The target is a Nudix hydrolase from Straboviridae, possibly a single domain of it: MEISSGIIFIKDDKILLCHATNTPYWGIPKGHIDEGETALEAALREVKEETNFTVTDPENLKDLDEHFYYNGKNMHLFLYKGPNMPDVEKCVCTSMYTKYGKTFPENDAFKWIDLKDIPKYCSKSQSKLLLKVL

Starting antibody Fv, with the heavy and light chains each numbered sequentially: VH: QLQLQESGPGLVKPSETLTLTCTVSGGSVSSSGSLRVWIRQPPGKGLEWIGHITHVGLTFYNPSLKSRVTVSVDTSKNQFSLKLNSVAATDTALYYCARLSNPYAEKQTSIWGQGTLVTVSS VL: QSALTQPASVSGSPGQSITISCTGTSSDVEDYDYVSWYQQHPGKAPELMIYKDSKRPSGVSDRFSGSKSGNTASLTISGLQAEDEADYYCSSAYVIFGIVFGGGTKLTVL

Co-folded model of the target and the binder:
């Protein structure tokens, strides 16, 4: 069982989504929990890596616990509704991957999406997960 | 056992604001995986969703009412409330509060108050 | 916002099976929309009979069953009894978008 951790940012009935480079899908900022890391530590680190945004007030995170994501993978979710929101124009993904000798950021776009549009932007598995916990 | 009770005026004049309160007993108003919902039923007619608050505090409203409606939670009093501005005769209905499970929950319950009749009349 | 269409009334005799349909005008009954069914006796609050298309809450008789095919959901009541005479509503929701009720079906037991 693999476990990832991520943060849901909600502002004015909108959710922050990141576009996964070279795919049609968007998703919340999230990533694998490293050995020796808590879910919270992983969530904070992955948000920094994937958006360049630092959560400075982690006391405003609500722990939504670990949930089924898809076969072989769960996700531990946190909800942020505090005042210090990412500015999508300043977001940049510093987490990189290499494919066929080329290096790409894991995320290449960021957007505040209406909650009603989650099924249009996210994968089916992430859409169902997000709709369950909100 | 969890119970819900509506309270508020039975008669409201046109153009005034209707405020209803739902008191939760036998459990928490903020239980995980639940929606706090307001639903109304005009005499002799069907059910109409007004709006709700999710367990994480997100609010959603019927588009036909959205400009006039507010739903809120007061955890210190174990209550949630409906405010409907600028009422008209067409707002005359039996008003229910309910606690509904998230539609994706594996096991679901539905707990409703008894309903309170609100008449909008001069 | 989508509409859910139900017949205005259905009737049956004791011991028969009846089916009430609920049809969406779009994809409201599809992958992301679960359908629930509520029973409402006169003067009483609605009671959940079916959720997630076909599941029964604890305490609901197995005479009540639900199904969904395409954009149509169905409630079937077998072994019809006098106390089944009530109004029945289907409901559909994306979790966070809103709740839509059908117009209701009056079941008469003859």
């Amino acid at each position: 069982m693999e476990i990832s951790s991520g943060i849901i940012f909600i502002k004015d009935d909108k959710i922050l989504l990141c576009h996964a480079t070279n795919t049609p899908y968007w998703g919340i900022p999230k990533g694998h929990i490293d050995e020796g890391e808590t879910a919270l530590e992983a969530a904070l680190r992955e948000v920094k890596e994937e958006t360049n945004f630092t959560v400075t007030d982690p006391e405003n995170l609500k722990d939504l616990d670990e949930h089924f994501y898809y076969n072989g993978k769960n996700m531990h979710l946190f909800l942020y509704k505090g005042p210090n929101m990412p500015d999508v124009e300043k977001c940049v993904c510093t987490s990189m991957y290499t494919k066929y000798g080329k290096t790409f950021p894991e995320n290449d776009a960021f957007k505040w999406i209406d909650l009603k549009d989650i099924p249009k932007y996210c994968s089916k598995s992430q859409s169902k997960l997000l709709l369950k916990v909100l | 056992q969890l119970q819900l009770q509506e309270s508020g005026p039975g008669l409201v004049k046109p153009s005034e604001t209707l405020t209803l309160t739902c008191t939760v007993s036998g459990g928490s108003v903020s239980s995980s995986g639940s929606l706090r919902v307001w639903i109304r039923q005009p005499p002799g007619k069907g059910l109409e969703w007004i709006g709700h608050i999710t367990h994480v505090g997100l609010t959603f409203y019927n588009p036909s009412l959205k400009s006039r409606v507010t739903v809120s939670v007061d955890t210190s009093k174990n209550q949630f409330s409906l405010k409907l501005n600028s009422v008209a005769a067409t707002d005359t209905a039996l008003y229910y509060c309910a606690r509904l499970s998230n539609p994706y929950a594996e096991k679901q319950t539905s707990i409703w108050g008894q309903g309170t009749l609100v008449t909008v009349s001069s | 916002q989508s509409a859910l269409t139900q017949p205005a009334s259905v009737s049956g005799s004791p011991g028969q099976s009846i089916t009430i349909s609920c049809t969406g005008t779009s994809s409201d009954v599809e992958d992301y929309d679960y359908v629930s069914w509520y029973q409402q006796h006169p003067g009483k609050a609605p009671e959940l009979m079916i959720y997630k298309d076909s599941k029964r809450p604890s305490g609901v008789s197995d005479r009540f069953s639900g199904s969904k095919s395409g954009n149509t959901a169905s409630l079937t009541i077998s072994g019809l009894q006098a106390e089944d005479e009530a109004d029945y509503y289907c409901s559909s929701a994306y979790v966070i978008f809103g709740i839509v009720f059908g117009g209701g079906t009056k079941l008469t037991v003859l």

All structures here are computed rather than measured, so read every effect on binding as a prediction.

## Step 1: heavy T54K

Next to the starting design, the heavy T54K variant is predicted to bind far worse. Heavy T54, in CDR-H2, rests against target L134 and hydrogen-bonds to its backbone. With lysine there, the Fv has no reliable placement on the target. A short side chain bearing both a hydroxyl and a methyl probably suits this spot in a way that a long, charged one cannot. The starting design remains the parent.

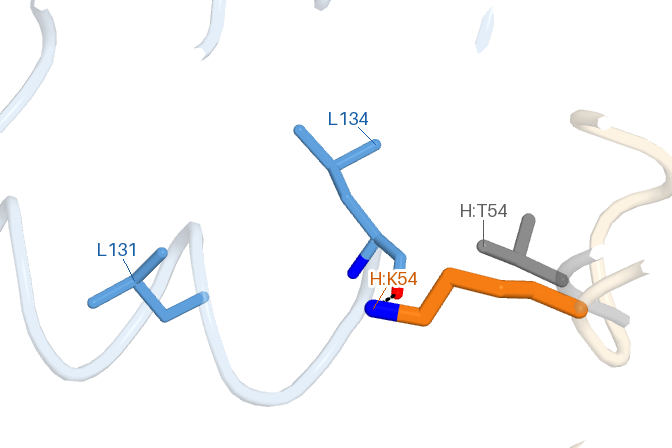
Heavy T54K beside target L131 and L134, with the old side chain in gray, the new one in orange and target residues in blue. Only one of the repeated predictions is pictured each time, with dashes for its possible hydrogen bonds; only those that persist from model to model count as bonds in the text.

## Step 2: heavy L58K/Y104T

With heavy L58K/Y104T in place, predicted binding falls sharply. In the parent, heavy L58 of CDR-H2 lies against target L115 and L134, while heavy Y104 of CDR-H3 covers target L131 and K132. The variant's pose is too uncertain to show new contacts. Putting a charge among leucines could be costly, as could trading a broad ring for a small side chain, but the effects cannot be separated. Neither change is kept.

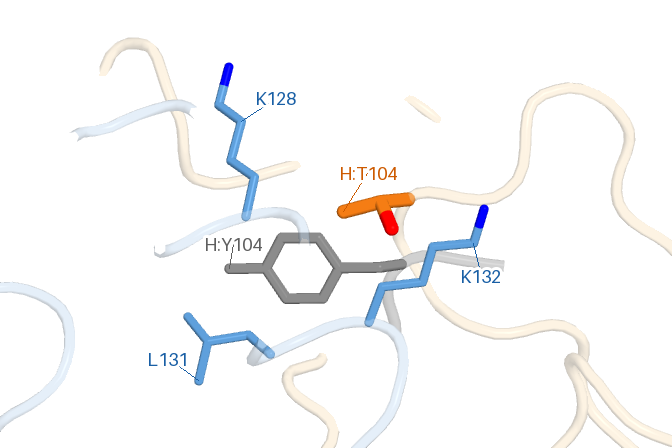
Heavy Y104T with target K128, L131 and K132.

## Step 3: heavy N102Y/light Y32V

The model says heavy N102Y/light Y32V greatly weakens the interface. Heavy N102 hydrogen-bonds to the backbone of target L131 and K132, and light Y32, in CDR-L1, spreads over target P119, K124, S127 and K128. No dependable complex emerges for the variant. Tyrosine may be too large to replace the small amide, and valine too short to replace the ring; either could account for the loss. The parent stays.

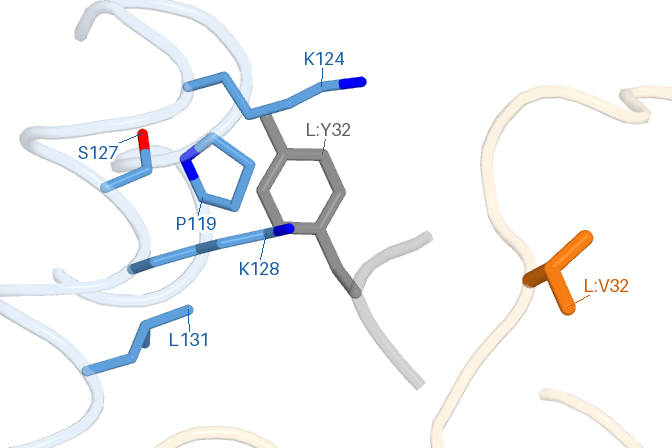
Light Y32V, overlaid on the parent's pose, with target P119, K124, S127, K128 and L131.

## Step 4: heavy V56W/F60G

Compared with the parent, the heavy V56W/F60G variant is expected to bind much more weakly. Heavy V56 nestles against target L79 and L134, and its backbone hydrogen-bonds to target K81. Heavy F60 only grazes target L115. The variant cannot be placed with confidence. Tryptophan may overfill the space that valine occupies, while glycine may remove support for CDR-H2. Both changes are dropped.

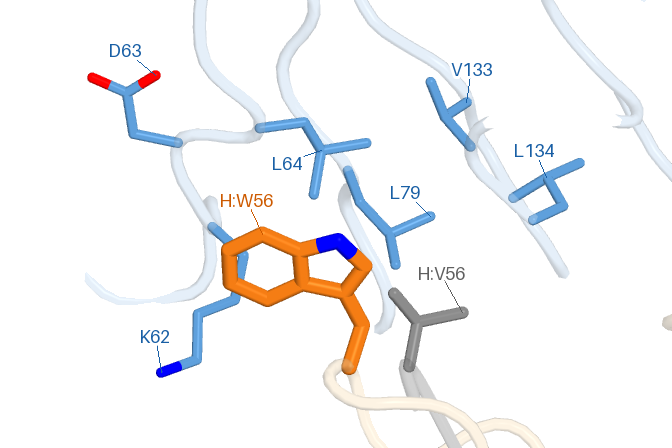
Heavy V56W among target K62, L64, L79, V133 and L134.

## Step 5: heavy V56Q/T59A

With heavy V56Q/T59A, computed binding drops steeply. Heavy T59 has only a glancing contact with target D13, so the more obvious loss is the nonpolar fit of heavy V56 against target L79 and L134. Again the pose is unresolved. This step and the previous one suggest that heavy position 56 prefers a compact hydrophobic side chain, though neither tests it alone. The parent is unchanged.

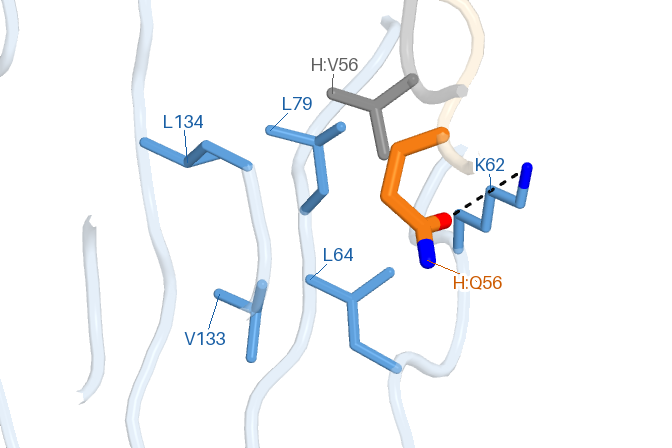
Heavy V56Q with target K62, L64, L79, V133 and L134.

## Step 6: heavy N102T/Y104I

In the model, heavy N102T/Y104I weakens the interface severely. Heavy I104 still lies against target L131 and K132, as the tyrosine does. Heavy T102, however, makes no lasting contact, and the asparagine's hydrogen bonds to the target backbone are gone. Farther away, the salt bridge from light D31 to target K124 also disappears. Threonine plausibly lacks the reach to bond to this end of the target helix, although isoleucine may share the blame. The pair is set aside.

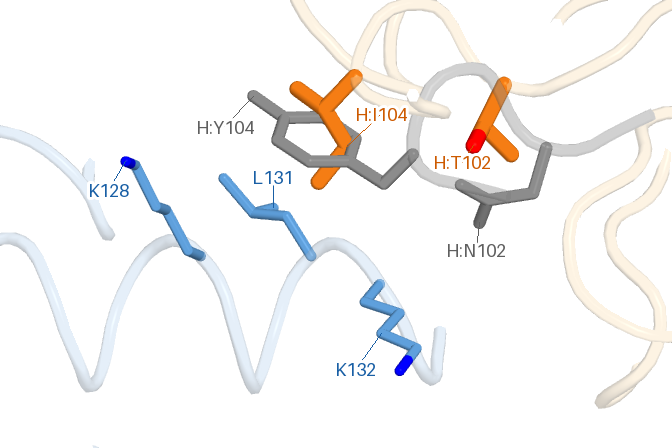
Heavy N102T/Y104I beside target K128, L131 and K132.

## Step 7: light I96Q

The light I96Q variant is predicted to bind about as well as the parent. Light I96, in CDR-L3, touches target L134. Glutamine instead lies along target L115 and K116 and hydrogen-bonds to the backbone of the latter. The new contacts seem to offset the lost hydrophobic one. With no clear gain, the parent keeps isoleucine.

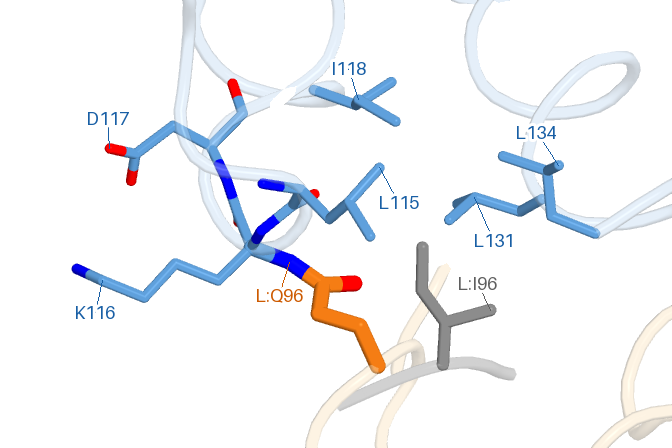
Light I96Q near target L115, K116, L131 and L134.

## Step 8: heavy G57E

With heavy G57E in place, predicted binding rises. The glycine in CDR-H2 just brushes target K81, whereas heavy E57 hydrogen-bonds to that lysine through its own backbone. No salt bridge appears. Replacing a flexible glycine may steady the loop, and a negative charge may be welcome near the lysine. This variant becomes the parent.

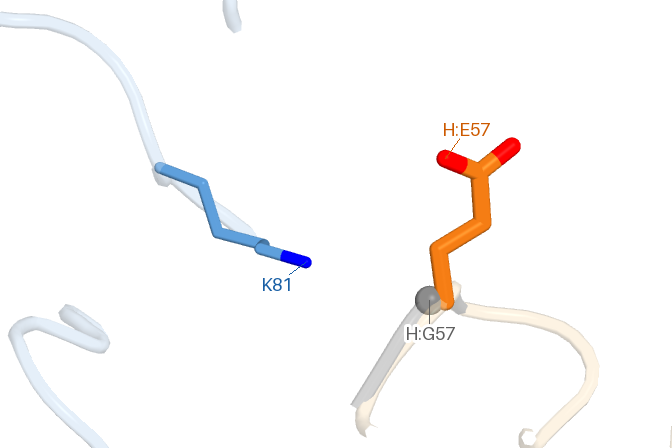
Heavy G57E next to target K81.

## Step 9: heavy A105L/light V95G

The model says heavy A105L/light V95G strengthens the interface. Heavy A105 has no stable contact, but leucine extends from CDR-H3 to target K132, whose side chain offers a nonpolar stretch below its charge. Light V95 sits against target L131, which the glycine hardly reaches. Elsewhere, heavy V56 gains contact with target K62, and light Y32 loses contact with target K124.

The added leucine packing is a plausible source of the gain, but the glycine may also let the Fv settle differently. Both changes pass into the new parent.

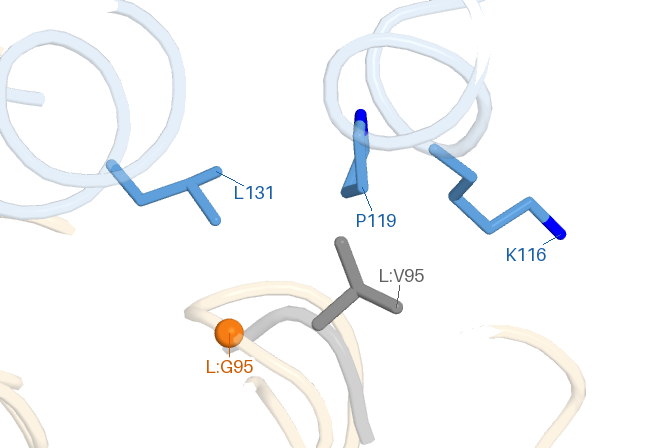
Light V95G with target K116, P119 and L131.

## Step 10: heavy R36W/light D31G

Next to the parent, the heavy R36W/light D31G variant is computed to bind better. Heavy position 36, in CDR-H1, has no persistent target contact as either arginine or tryptophan. Light D31 forms a salt bridge with target K124, which glycine gives up without making a contact of its own. These contacts do not explain the improvement; an indirect effect on loop shape or packing within the Fv is possible. Both changes are carried forward.

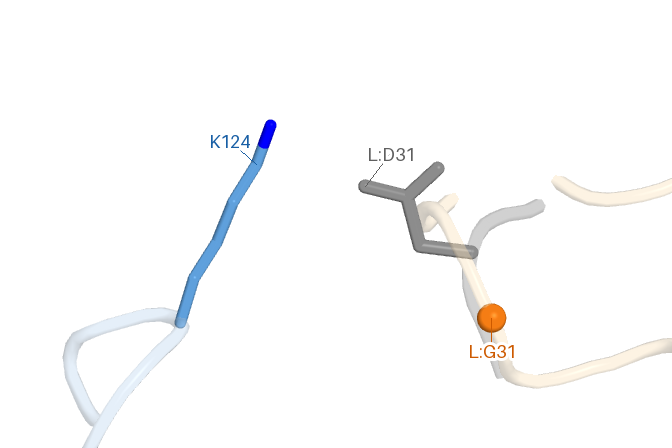
Light D31G beside target K124.

## Step 11: heavy V56E/light I96L

With heavy V56E/light I96L, modelled binding falls a long way. In the parent, heavy V56 fits against target K62, L79 and L134, and light I96 against target L131 and L134. The variant has no trustworthy pose.

Since light position 96 tolerates glutamine in an earlier parent, suspicion falls more on the glutamate, which would bring a charge up against leucines despite the lysines nearby. That agrees with the other heavy V56 variants, though each includes a second change. The parent stays.

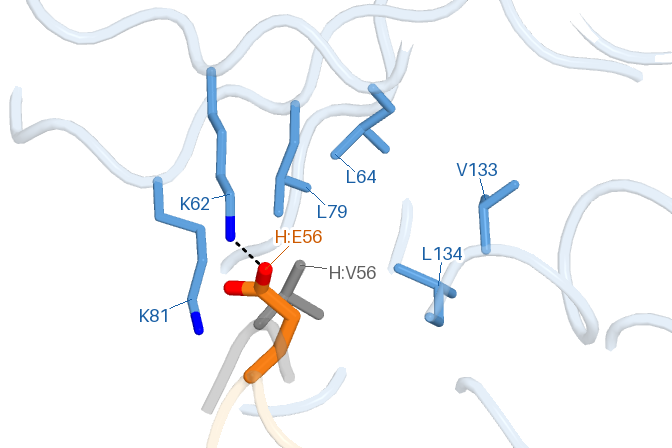
Heavy V56E among target K62, L64, L79, K81 and L134.

## Step 12: heavy H55W

According to the model, heavy H55W leaves the interface about as strong as before. Heavy H55 hydrogen-bonds through its backbone to target K62 and also bonds to the backbone of target V133. Tryptophan keeps the bond to target V133 and exchanges the other for packing against target K62 and L64. Light Y32 also picks up contact with target S127. There seems to be room for a larger ring here but no net benefit, so histidine is retained.

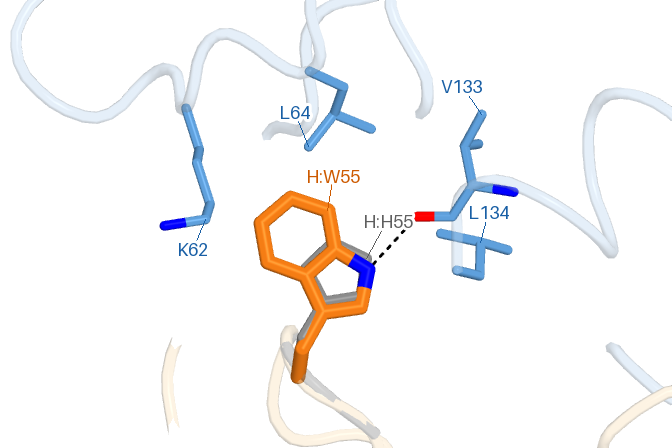
Heavy H55W with target K62, L64, V133 and L134.

## Step 13: light Y94E

Against the parent, the light Y94E variant is expected to bind about equally well. Light Y94 hydrogen-bonds to the backbone of target K116, while glutamate holds no steady contact, even with that lysine's opposite charge on offer. The tyrosine's bond apparently adds little overall, perhaps because water can take its place. The change is not adopted.

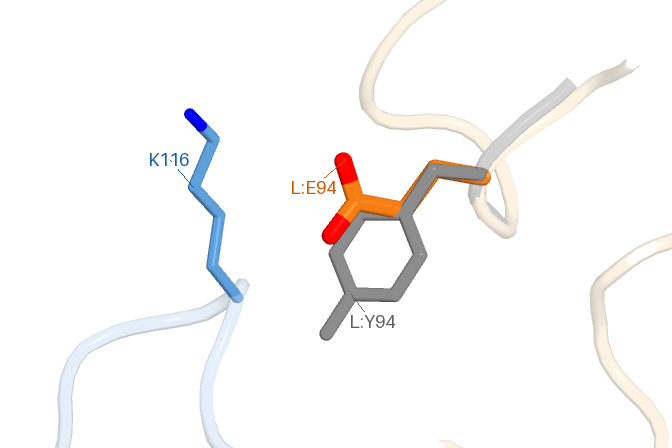
Light Y94E near target K116.

## Step 14: heavy L105M/light F97M

With heavy L105M/light F97M in place, predicted binding falls. Heavy L105 rests on target K132, which methionine only skims. Light F97 contacts target L115, K116 and L131, and its replacement no longer reaches target L115. Both sites stay hydrophobic, so shape probably matters: flexible methionine may fill them less well than a branched leucine or a flat ring. The cost cannot be assigned to either change alone, and neither is kept.

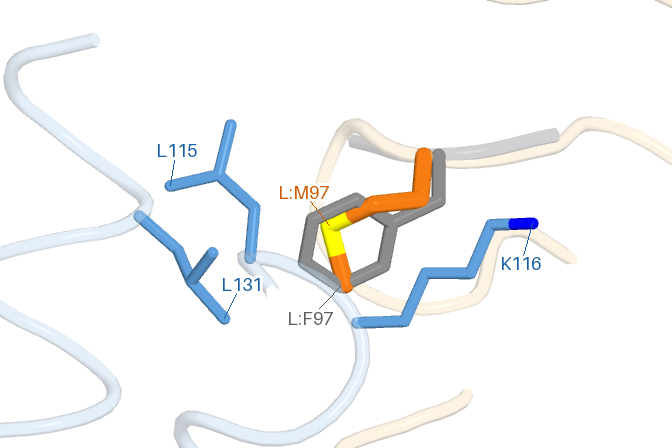
Light F97M beside target L115, K116 and L131.

## The resulting design

The best design is the parent made in step 10. It carries heavy R36W/G57E/A105L and light D31G/V95G, and is predicted to bind far better than the start, with a confidently modelled interface.

Its sequence: VH: QLQLQESGPGLVKPSETLTLTCTVSGGSVSSSGSLWVWIRQPPGKGLEWIGHITHVELTFYNPSLKSRVTVSVDTSKNQFSLKLNSVAATDTALYYCARLSNPYLEKQTSIWGQGTLVTVSS VL: QSALTQPASVSGSPGQSITISCTGTSSDVEGYDYVSWYQQHPGKAPELMIYKDSKRPSGVSDRFSGSKSGNTASLTISGLQAEDEADYYCSSAYGIFGIVFGGGTKLTVL

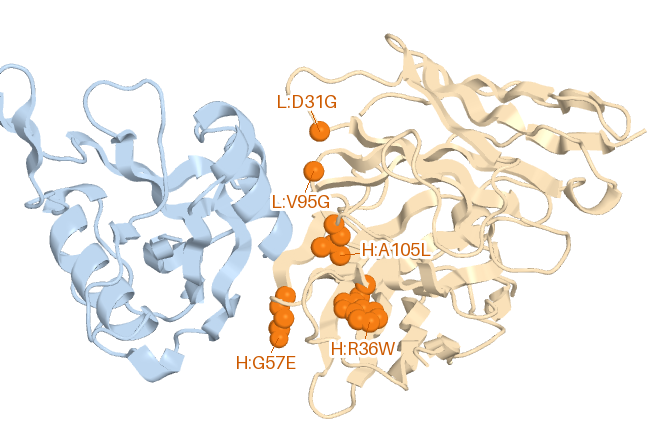
The whole final complex, with the target in pale blue, the binder in pale orange and side chains that differ from the start as orange spheres.

## What this target wants

The predictions favor well-fitted nonpolar side chains over target L79, L115, L131 and L134. Compact heavy V56, aliphatic heavy L58 and the rings of heavy Y104 and light F97 supply much of this cover. Light Y32 extends it to target P119, and heavy L105 to target K132. The predictions also favor small polar side chains, heavy T54 and N102, that hydrogen-bond to the backbone at the target's C-terminal end. Of these preferences, only the one for heavy T54 rests on a single change.

Glutamate is favored over glycine at heavy position 57, although its bond to target K81 is not among the final design's main contacts. Acidic residues are no general answer to the target's lysines, however: the best design does without light D31, and light E30 pairs with target K124 instead. Heavy position 55 and light positions 94 and 96 each tolerate a quite different side chain.

On the modelled evidence, avoid lysine at heavy position 54, and be wary of bulky, polar or charged residues at heavy 56, a charge at heavy 58, losing the amide at heavy 102, or replacing the rings at heavy 104, light 32 and light 97.